Tuning a minibinder against the phosphocarrier protein HPr

An arginine marked the site, holding a positive charge beside a largely hydrophobic patch on the target, the bacterial phosphocarrier protein HPr. Against this surface lay a helical minibinder of 89 residues. Every structure here was computed, and every effect on binding was a model's estimate from the predicted interface, with nothing measured.

Target sequence: MEAYSVEVKIKNCLGLHARPSAVFVQTASKFKSDICIEKNGDIVNGKSILGLLMLAAGQGSIIKISASGADDAQSAVSALVKLVEQDCEFNEI

Starting binder sequence: SGSDEEAEEDLELVAKTFLGMDEEMIEDLKNIQIPKSLDPKQLKEILEIIEKLIEILKKMDDSEKAKEIIKALEGIKNRVKKIIEELEN

Predicted starting complex, target first:
Amino acid sequence: MEAYSVEVKIKNCLGLHARPSAVFVQTASKFKSDICIEKNGDIVNGKSILGLLMLAAGQGSIIKISASGADDAQSAVSALVKLVEQDCEFNEI
Amino acid sequence: SGSDEEAEEDLELVAKTFLGMDEEMIEDLKNIQIPKSLDPKQLKEILEIIEKLIEILKKMDDSEKAKEIIKALEGIKNRVKKIIEELEN
Repeated sequence: MEAYSVEVKIKNCLGLHARPSAVFVQTASKFKSDICIEKNGDIVNGKSILGLLMLAAGQGSIIKISASGADDAQSAVSALVKLVEQDCEFNEI
Repeated sequence: SGSDEEAEEDLELVAKTFLGMDEEMIEDLKNIQIPKSLDPKQLKEILEIIEKLIEILKKMDDSEKAKEIIKALEGIKNRVKKIIEELEN
């Protein structure tokens, strides 16, 4: 099965702090695929609440959401990207 | 500051998320990799979050699962402290 990944620009919203990170993990945990989040060369397990909190503490506006290992990888990434987009303002205005 | 009550409620949600982990997820927690791009200020913020989570978990639940999670978090706290010492020295 192929890996699937998408880069998402996070602007000035949540930064994956406590509550959004818990919602993210809850969503990610519904999928069978392994989920990874990469930021600034650091990779964390997207199903790990503490991993997300540690990654979110860092500054930066671009994360890469990846999924692999099962046939729901594309669905997992799509759902997580949508979730991040709902919690953030994506337009640069 | 003015959002301390909201921050504590958010951390209680995080604590409940920890209590929902199965044994495989708890084992993964014990082996968590600490992001290398974090500076000492960010690491100290994480240390405060971990300390608050431990305190909340102790008040929230006295199960064997909660004790195992607390022990894992205490181990992570010590690892973060060592990294801070290396970066500041």

In the binder's first helix, Asp10 formed a salt bridge with that arginine, target Arg19, and Leu13 rested against target Arg19 and Ala22. Binder Val14, Thr17 and Phe18 gathered around target Ile49. Binder Leu29, Ile32, Ile50 and Ile76 met target Leu50, while binder Ile32, Ile34, Pro35 and Ile46 met target Met54. In a binder loop, Lys36 and Ser37 hydrogen-bonded to target Asp42. Each trial made one or more replacements in the working design, meaning the best design up to that point.

Trial 1. The short version for Gly2Asn, Ser3Ile and Asp4Pro: better predicted binding. All three sat in the loop at the binder's N-terminus, and none kept up a contact with the target before or after, so the contacts did not explain the gain. Removing a glycine and adding a proline generally restricts a backbone, which may have steadied the start of the first helix, but no single replacement could be credited. All three were carried forward.

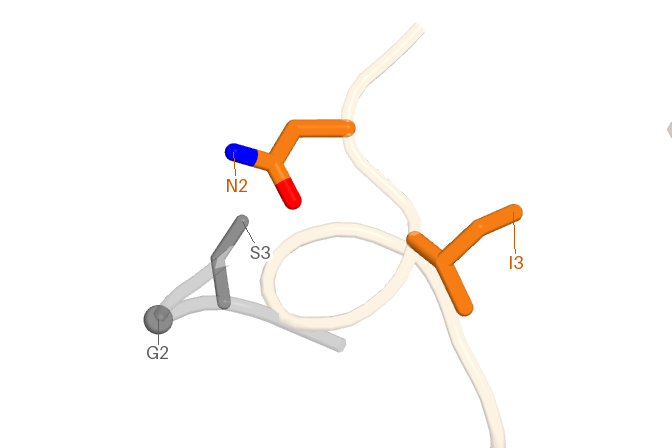
Gly2Asn and Ser3Ile are shown with the old binder laid onto the new pose, old side chains gray and new ones orange, with no target residue (blue in the close-ups) near enough to draw. Only one of the repeated predictions is pictured each time, with dashes for its possible hydrogen bonds; the text follows the consensus of the predictions, so the two can differ.

Trial 2. So, the Ile46Ala variant versus the working design: the variant was predicted to bind more weakly. From the third helix, binder Ile46 had pressed against target Met54, which alanine could hardly reach. Trimming the side chain to a methyl group probably left the hydrophobic methionine less well covered. Ile46 stayed.

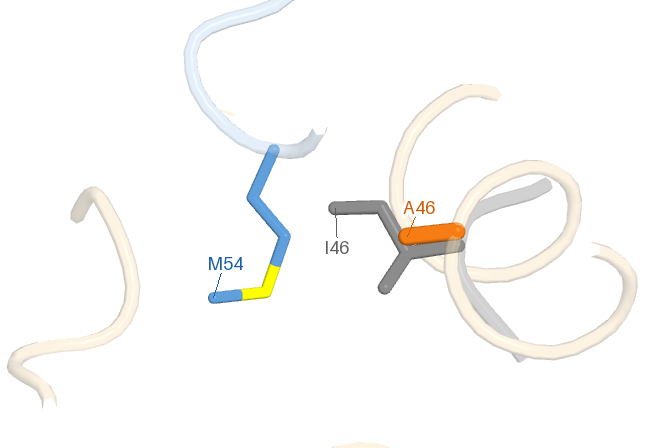
Ile46Ala is shown with target Met54.

Trial 3. For Asp10Glu, Lys36His and Leu38Ile together, the direction of predicted binding was steeply downward. Binder Glu10 still lay against target Arg19 but lacked aspartate's salt bridge. In the binder loop, His36 kept the backbone hydrogen bond to target Asp42, and Ile38 only grazed target Met54, as leucine had. Elsewhere, binder Ser37 lost its backbone hydrogen bond to target Asp42 and binder Thr17 left target Ile49, while binder Ile46 and Ile50 gained contacts with target Leu53 and Leu50, respectively. The losses may have outweighed the gains, though the three replacements could not be separated. None was kept.

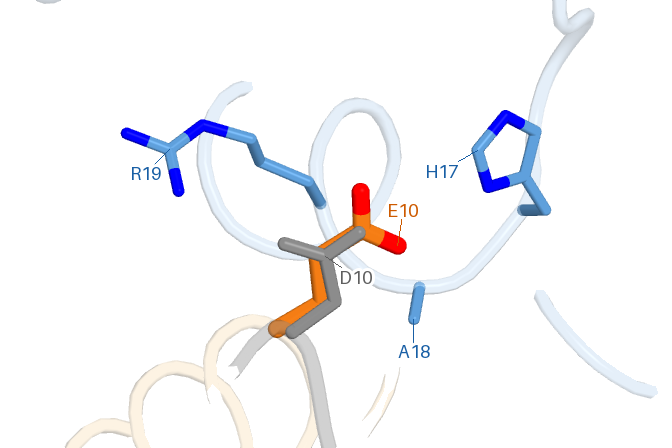
Asp10Glu is shown with target His17, Ala18 and Arg19.

Trial 4. The short version for Phe18Leu: binding was expected to improve. In the working design, this first-helix phenylalanine had touched target Ile49 and Leu50, whereas leucine touched only Ile49. Leucine is still hydrophobic but is smaller than the rigid aromatic side chain, and it may have fitted more comfortably there. Touching more of the target was evidently not the same as suiting it. Leu18 joined the working design.

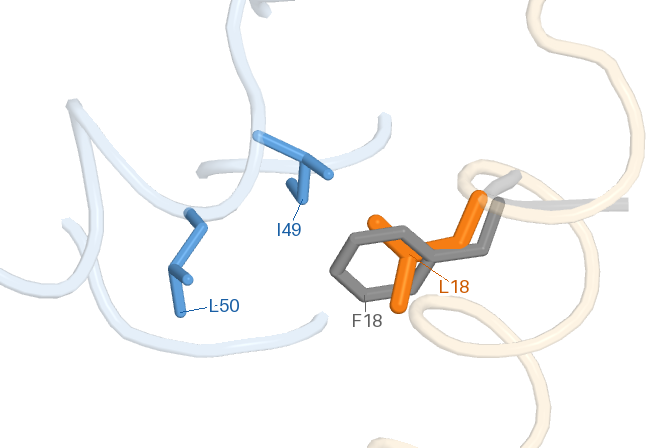
Phe18Leu is shown with target Ile49 and Leu50.

Trial 5. The Thr17Val, Leu18Met and Glu51Lys variant versus the working design: the two were predicted to bind about equally. Binder Val17 and Met18 both remained on target Ile49, and the valine also reached target Gln26. Binder position 51, in the third helix, had no lasting target contact with either charge. The surface around target Ile49 seemed to accept other medium-sized nonpolar side chains, although opposing effects could have cancelled. The working design was unchanged.

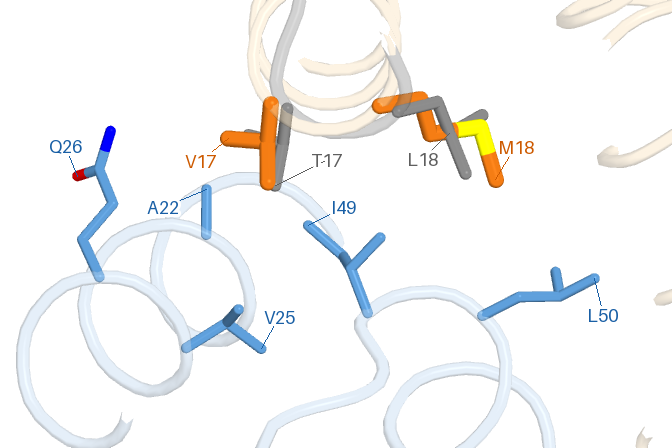
Thr17Val and Leu18Met are shown with target Ala22, Val25, Gln26, Ile49 and Leu50.

Trial 6. For Asp10Glu, Thr17Val and Asp61Ser, predicted binding moved in no clear direction. Binder Glu10 again touched target Arg19 without the salt bridge, binder Val17 added target Ala22 to its contact with Ile49, and loop position 61 made no steady target contact either way. Binder Gln42 and Ile46 came against target Ala57, with Gln42 also hydrogen-bonding to its backbone. Either these gains offset the missing salt bridge or it mattered little, so its loss alone was a doubtful explanation for trial 3. The replacements were set aside.

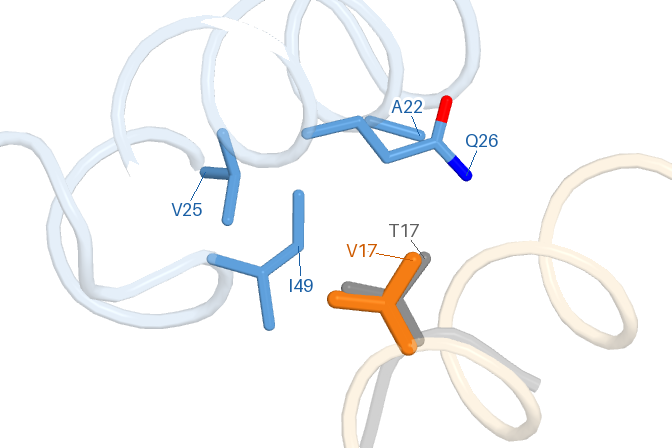
Thr17Val is shown with target Ala22, Val25, Gln26 and Ile49.

Trial 7. The short version for Ile3Trp, Thr17Trp and Leu38Met: much worse predicted binding. Binder position 3 still had no settled contact with the target. Where binder Thr17 had met only target Ile49, tryptophan also spread over Val25, Gln26 and Ser29. Binder Met38 leaned on target Met54, in place of leucine's faint contacts with Met54, Leu55 and Ala56. The bulky ring at position 17 may have hindered the seating of the first helix, but the added contacts did not identify a cause. All three were dropped.

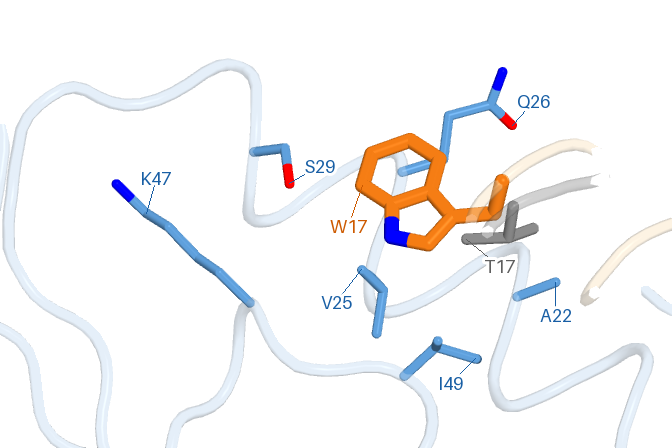
Thr17Trp is shown with target Ala22, Val25, Gln26, Ser29, Lys47 and Ile49.

Trial 8. So, the Leu13Ile variant versus the working design: their modelled binding was about the same. Binder Leu13 had lain against target Arg19 and Ala22, and isoleucine kept only Arg19. An equally large hydrophobic side chain beside the arginine, whose stalk is nonpolar, appeared to be enough. Leu13 was retained.

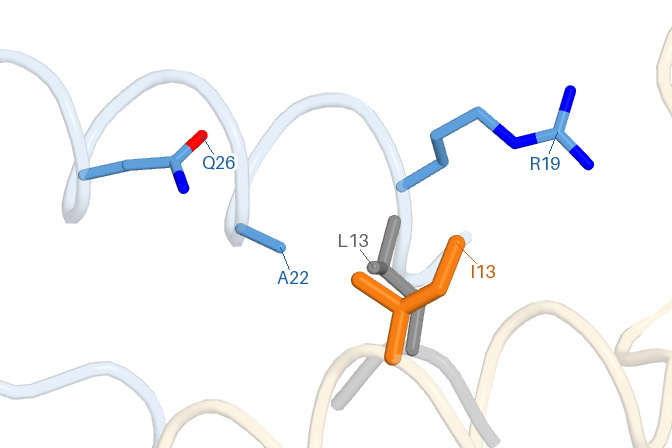
Leu13Ile is shown with target Arg19, Ala22 and Gln26.

Trial 9. For Ile49Leu in the binder, predicted binding stayed roughly level. This third-helix residue, distinct from the target's own Ile49, had only brushed target Leu53, and leucine made fuller contact with it. Moving the branch point along the side chain apparently changed the local fit without a net benefit. The replacement was not adopted.

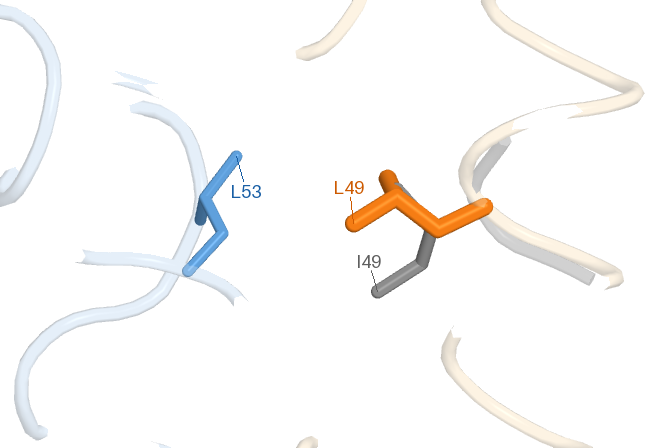
Binder Ile49Leu is shown with target Leu53.

Trial 10. The short version for Ile46Phe: binding was predicted to worsen. The ring kept isoleucine's contact with target Met54 and extended to target Leu50. Around it, binder Ile34 gained contact with Met54 and binder Leu73 with Leu50, while binder Ile76 lost its hold on Leu50. This reshuffling suggested a side chain too large for its space. With alanine also unfavorable, position 46 seemed to prefer an intermediate size, and isoleucine remained.

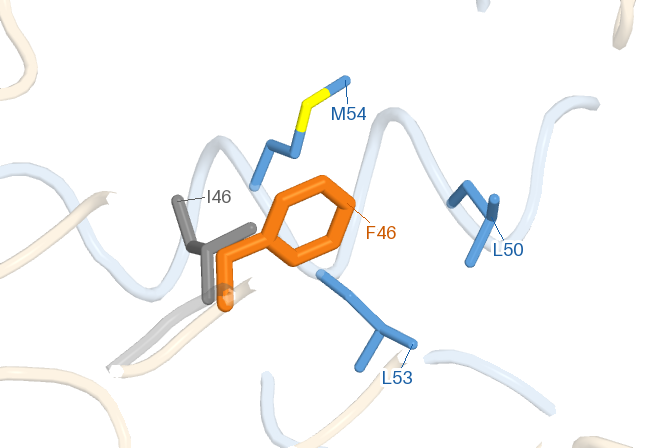
Ile46Phe is shown with target Leu50, Leu53 and Met54.

Trial 11. The Leu13Glu variant versus the working design: the variant was expected to bind less tightly. Binder Glu13 stayed on target Ala22 and hydrogen-bonded to target Gln26, but it gave up leucine's contact with target Arg19 and formed no salt bridge there. The new hydrogen bond probably did not repay the loss of hydrophobic cover. Leucine was kept.

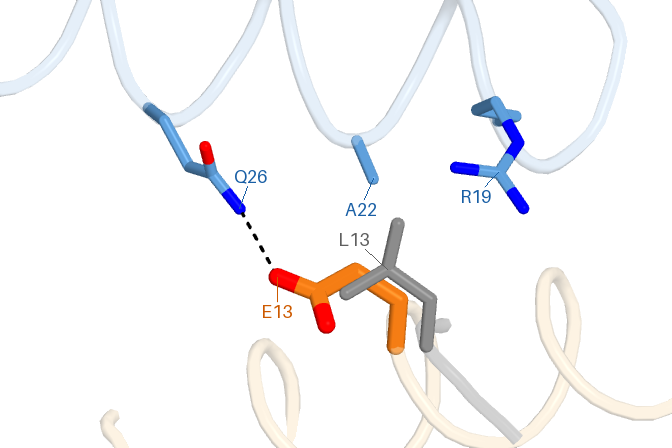
Leu13Glu is shown with target Arg19, Ala22 and Gln26.

Trial 12. For Leu13Asp, the direction of computed binding was downward. The shorter acid did form a salt bridge with target Arg19, but leucine's packing against target Arg19 and Ala22 disappeared. Since isoleucine was tolerated and both acids fared worse, binder position 13 appeared to need nonpolar bulk. A charged group pays a price for shedding water, and a salt bridge does not always recover it. Leu13 again stayed.

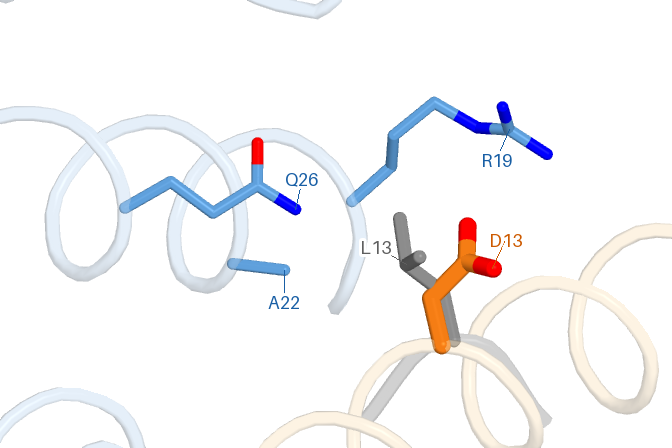
Leu13Asp is shown with target Arg19, Ala22 and Gln26.

Trial 13. The short version for Ile76Trp: far weaker predicted binding. From the fourth helix, binder Ile76 had touched target Leu50, and tryptophan reached both Leu50 and Met54. Over in the first helix, however, binder Val14 lost contact with target Ile49. The large ring may have acted as a wedge, gaining contact locally while disturbing the fit elsewhere. It was not carried forward.

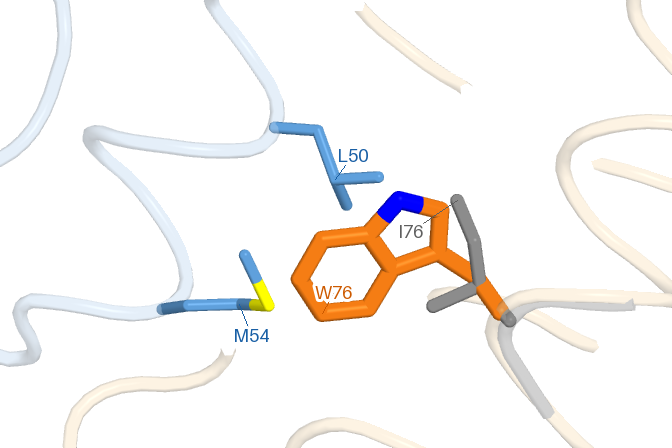
Ile76Trp is shown with target Leu50 and Met54.

Trial 14. So, the Glu9Thr, Leu38Lys and Leu73Ile variant versus the working design: the variant was modelled as binding much more weakly. In the working design's first helix, Glu9 had formed a salt bridge with target Arg19, whereas threonine held no steady target contact. Binder Lys38 lay against target Leu55, which leucine had merely skimmed, and hydrogen-bonded to its backbone, but it also brought a positive charge near target Lys39. Binder Ile73 firmed up a faint contact with target Leu50. Lost attraction and added repulsion were both plausible causes, though neither was isolated. The working design stood.

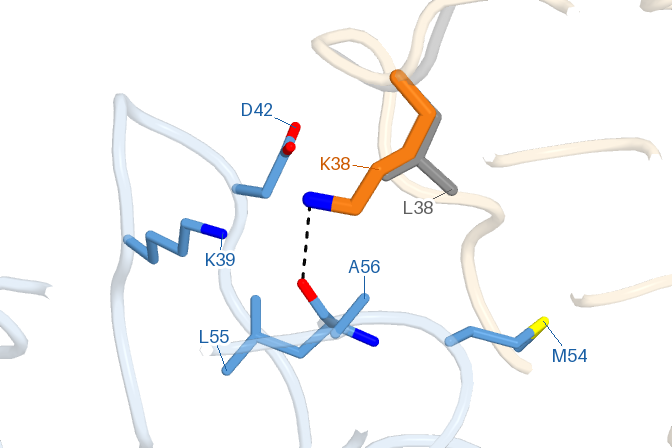
Leu38Lys is shown with target Lys39, Asp42, Met54, Leu55 and Ala56.

Trial 15. For Glu9Asp, Leu18Phe and Ile34Val, predicted binding went sharply downward. Binder Asp9, one carbon shorter than glutamate, scarcely reached target Arg19 and lost the salt bridge. Binder Phe18 touched target Leu50 again as well as Ile49, and loop position 34 had only marginal contact with target Met54 before and after. Reversing the favorable replacement of trial 4 probably contributed, and the shorter acid may have added to the cost. All three were discarded.

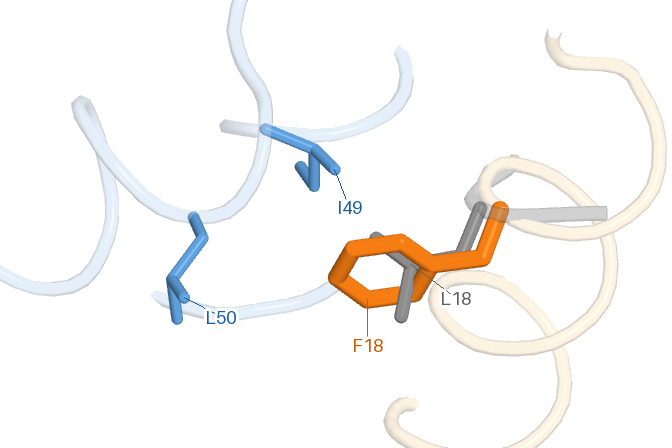
Leu18Phe is shown with target Ile49 and Leu50.

Trial 16. The short version for Pro35Asn: binding was predicted to be far worse. Binder Pro35 had nestled against target Asp42 and Met54. Asparagine stayed on Asp42 but traded the packing on Met54 for a hydrogen bond to its backbone. Although binder Ile34 gained contact with Met54, binder Lys36 and Ser37 both lost their backbone hydrogen bonds to Asp42. Proline's ring restricts the backbone, and it had probably held the loop in the shape those bonds required. Pro35 was retained.

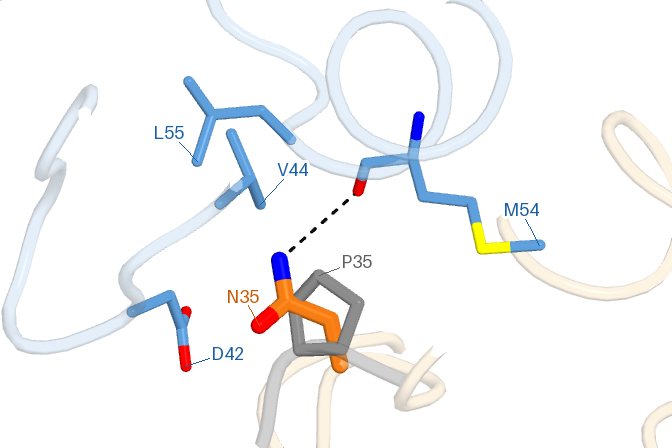
Pro35Asn is shown with target Asp42, Val44, Met54 and Leu55.

The best design overall was the one from trial 4, carrying Gly2Asn, Ser3Ile, Asp4Pro and Phe18Leu. It was predicted to bind far better than the starting design, and its interface was modelled with confidence.

Final binder sequence: SNIPEEAEEDLELVAKTLLGMDEEMIEDLKNIQIPKSLDPKQLKEILEIIEKLIEILKKMDDSEKAKEIIKALEGIKNRVKKIIEELEN

Two unchanged binder residues made contacts not seen at the start. Glu9 formed its salt bridge with target Arg19, and Glu6 lay against target Ala18 while hydrogen-bonding to that residue's backbone and to target His17.

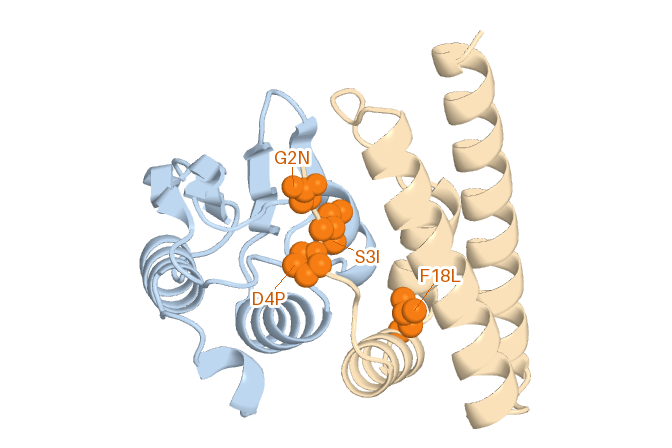
The whole final complex is shown with the target pale blue, the binder pale orange and the side chains that differ from the start as orange spheres.

Against this target, the predictions favored covering the hydrophobic patch with medium-sized, mostly aliphatic side chains. Binder Val14, Thr17 and Leu18 covered target Ile49, binder Leu29, Ile32 and Ile76 covered target Leu50, and binder Ile32, Pro35 and Ile46 covered target Met54. Around target Arg19, they favored leucine or isoleucine at binder position 13, with salt bridges from Glu9 and Asp10, although neither acid was tested alone and Glu10 was tolerated in one combination. At target Asp42, they favored proline at binder position 35, followed by backbone hydrogen bonds from positions 36 and 37. They also preferred the N-terminal Asn2, Ile3 and Pro4 as a set.

The predictions disfavored phenylalanine at binder positions 18 and 46, tryptophan at 76, alanine at 46, an acid at 13 and asparagine at 35. Tryptophan at 17 and replacements of Glu9 or Leu38 appeared only in combinations that fared much worse, which made them suspect without proving them responsible. Overall, the predictions favored side chains that fitted the available space and preserved their neighbors' contacts over those that simply touched more of HPr.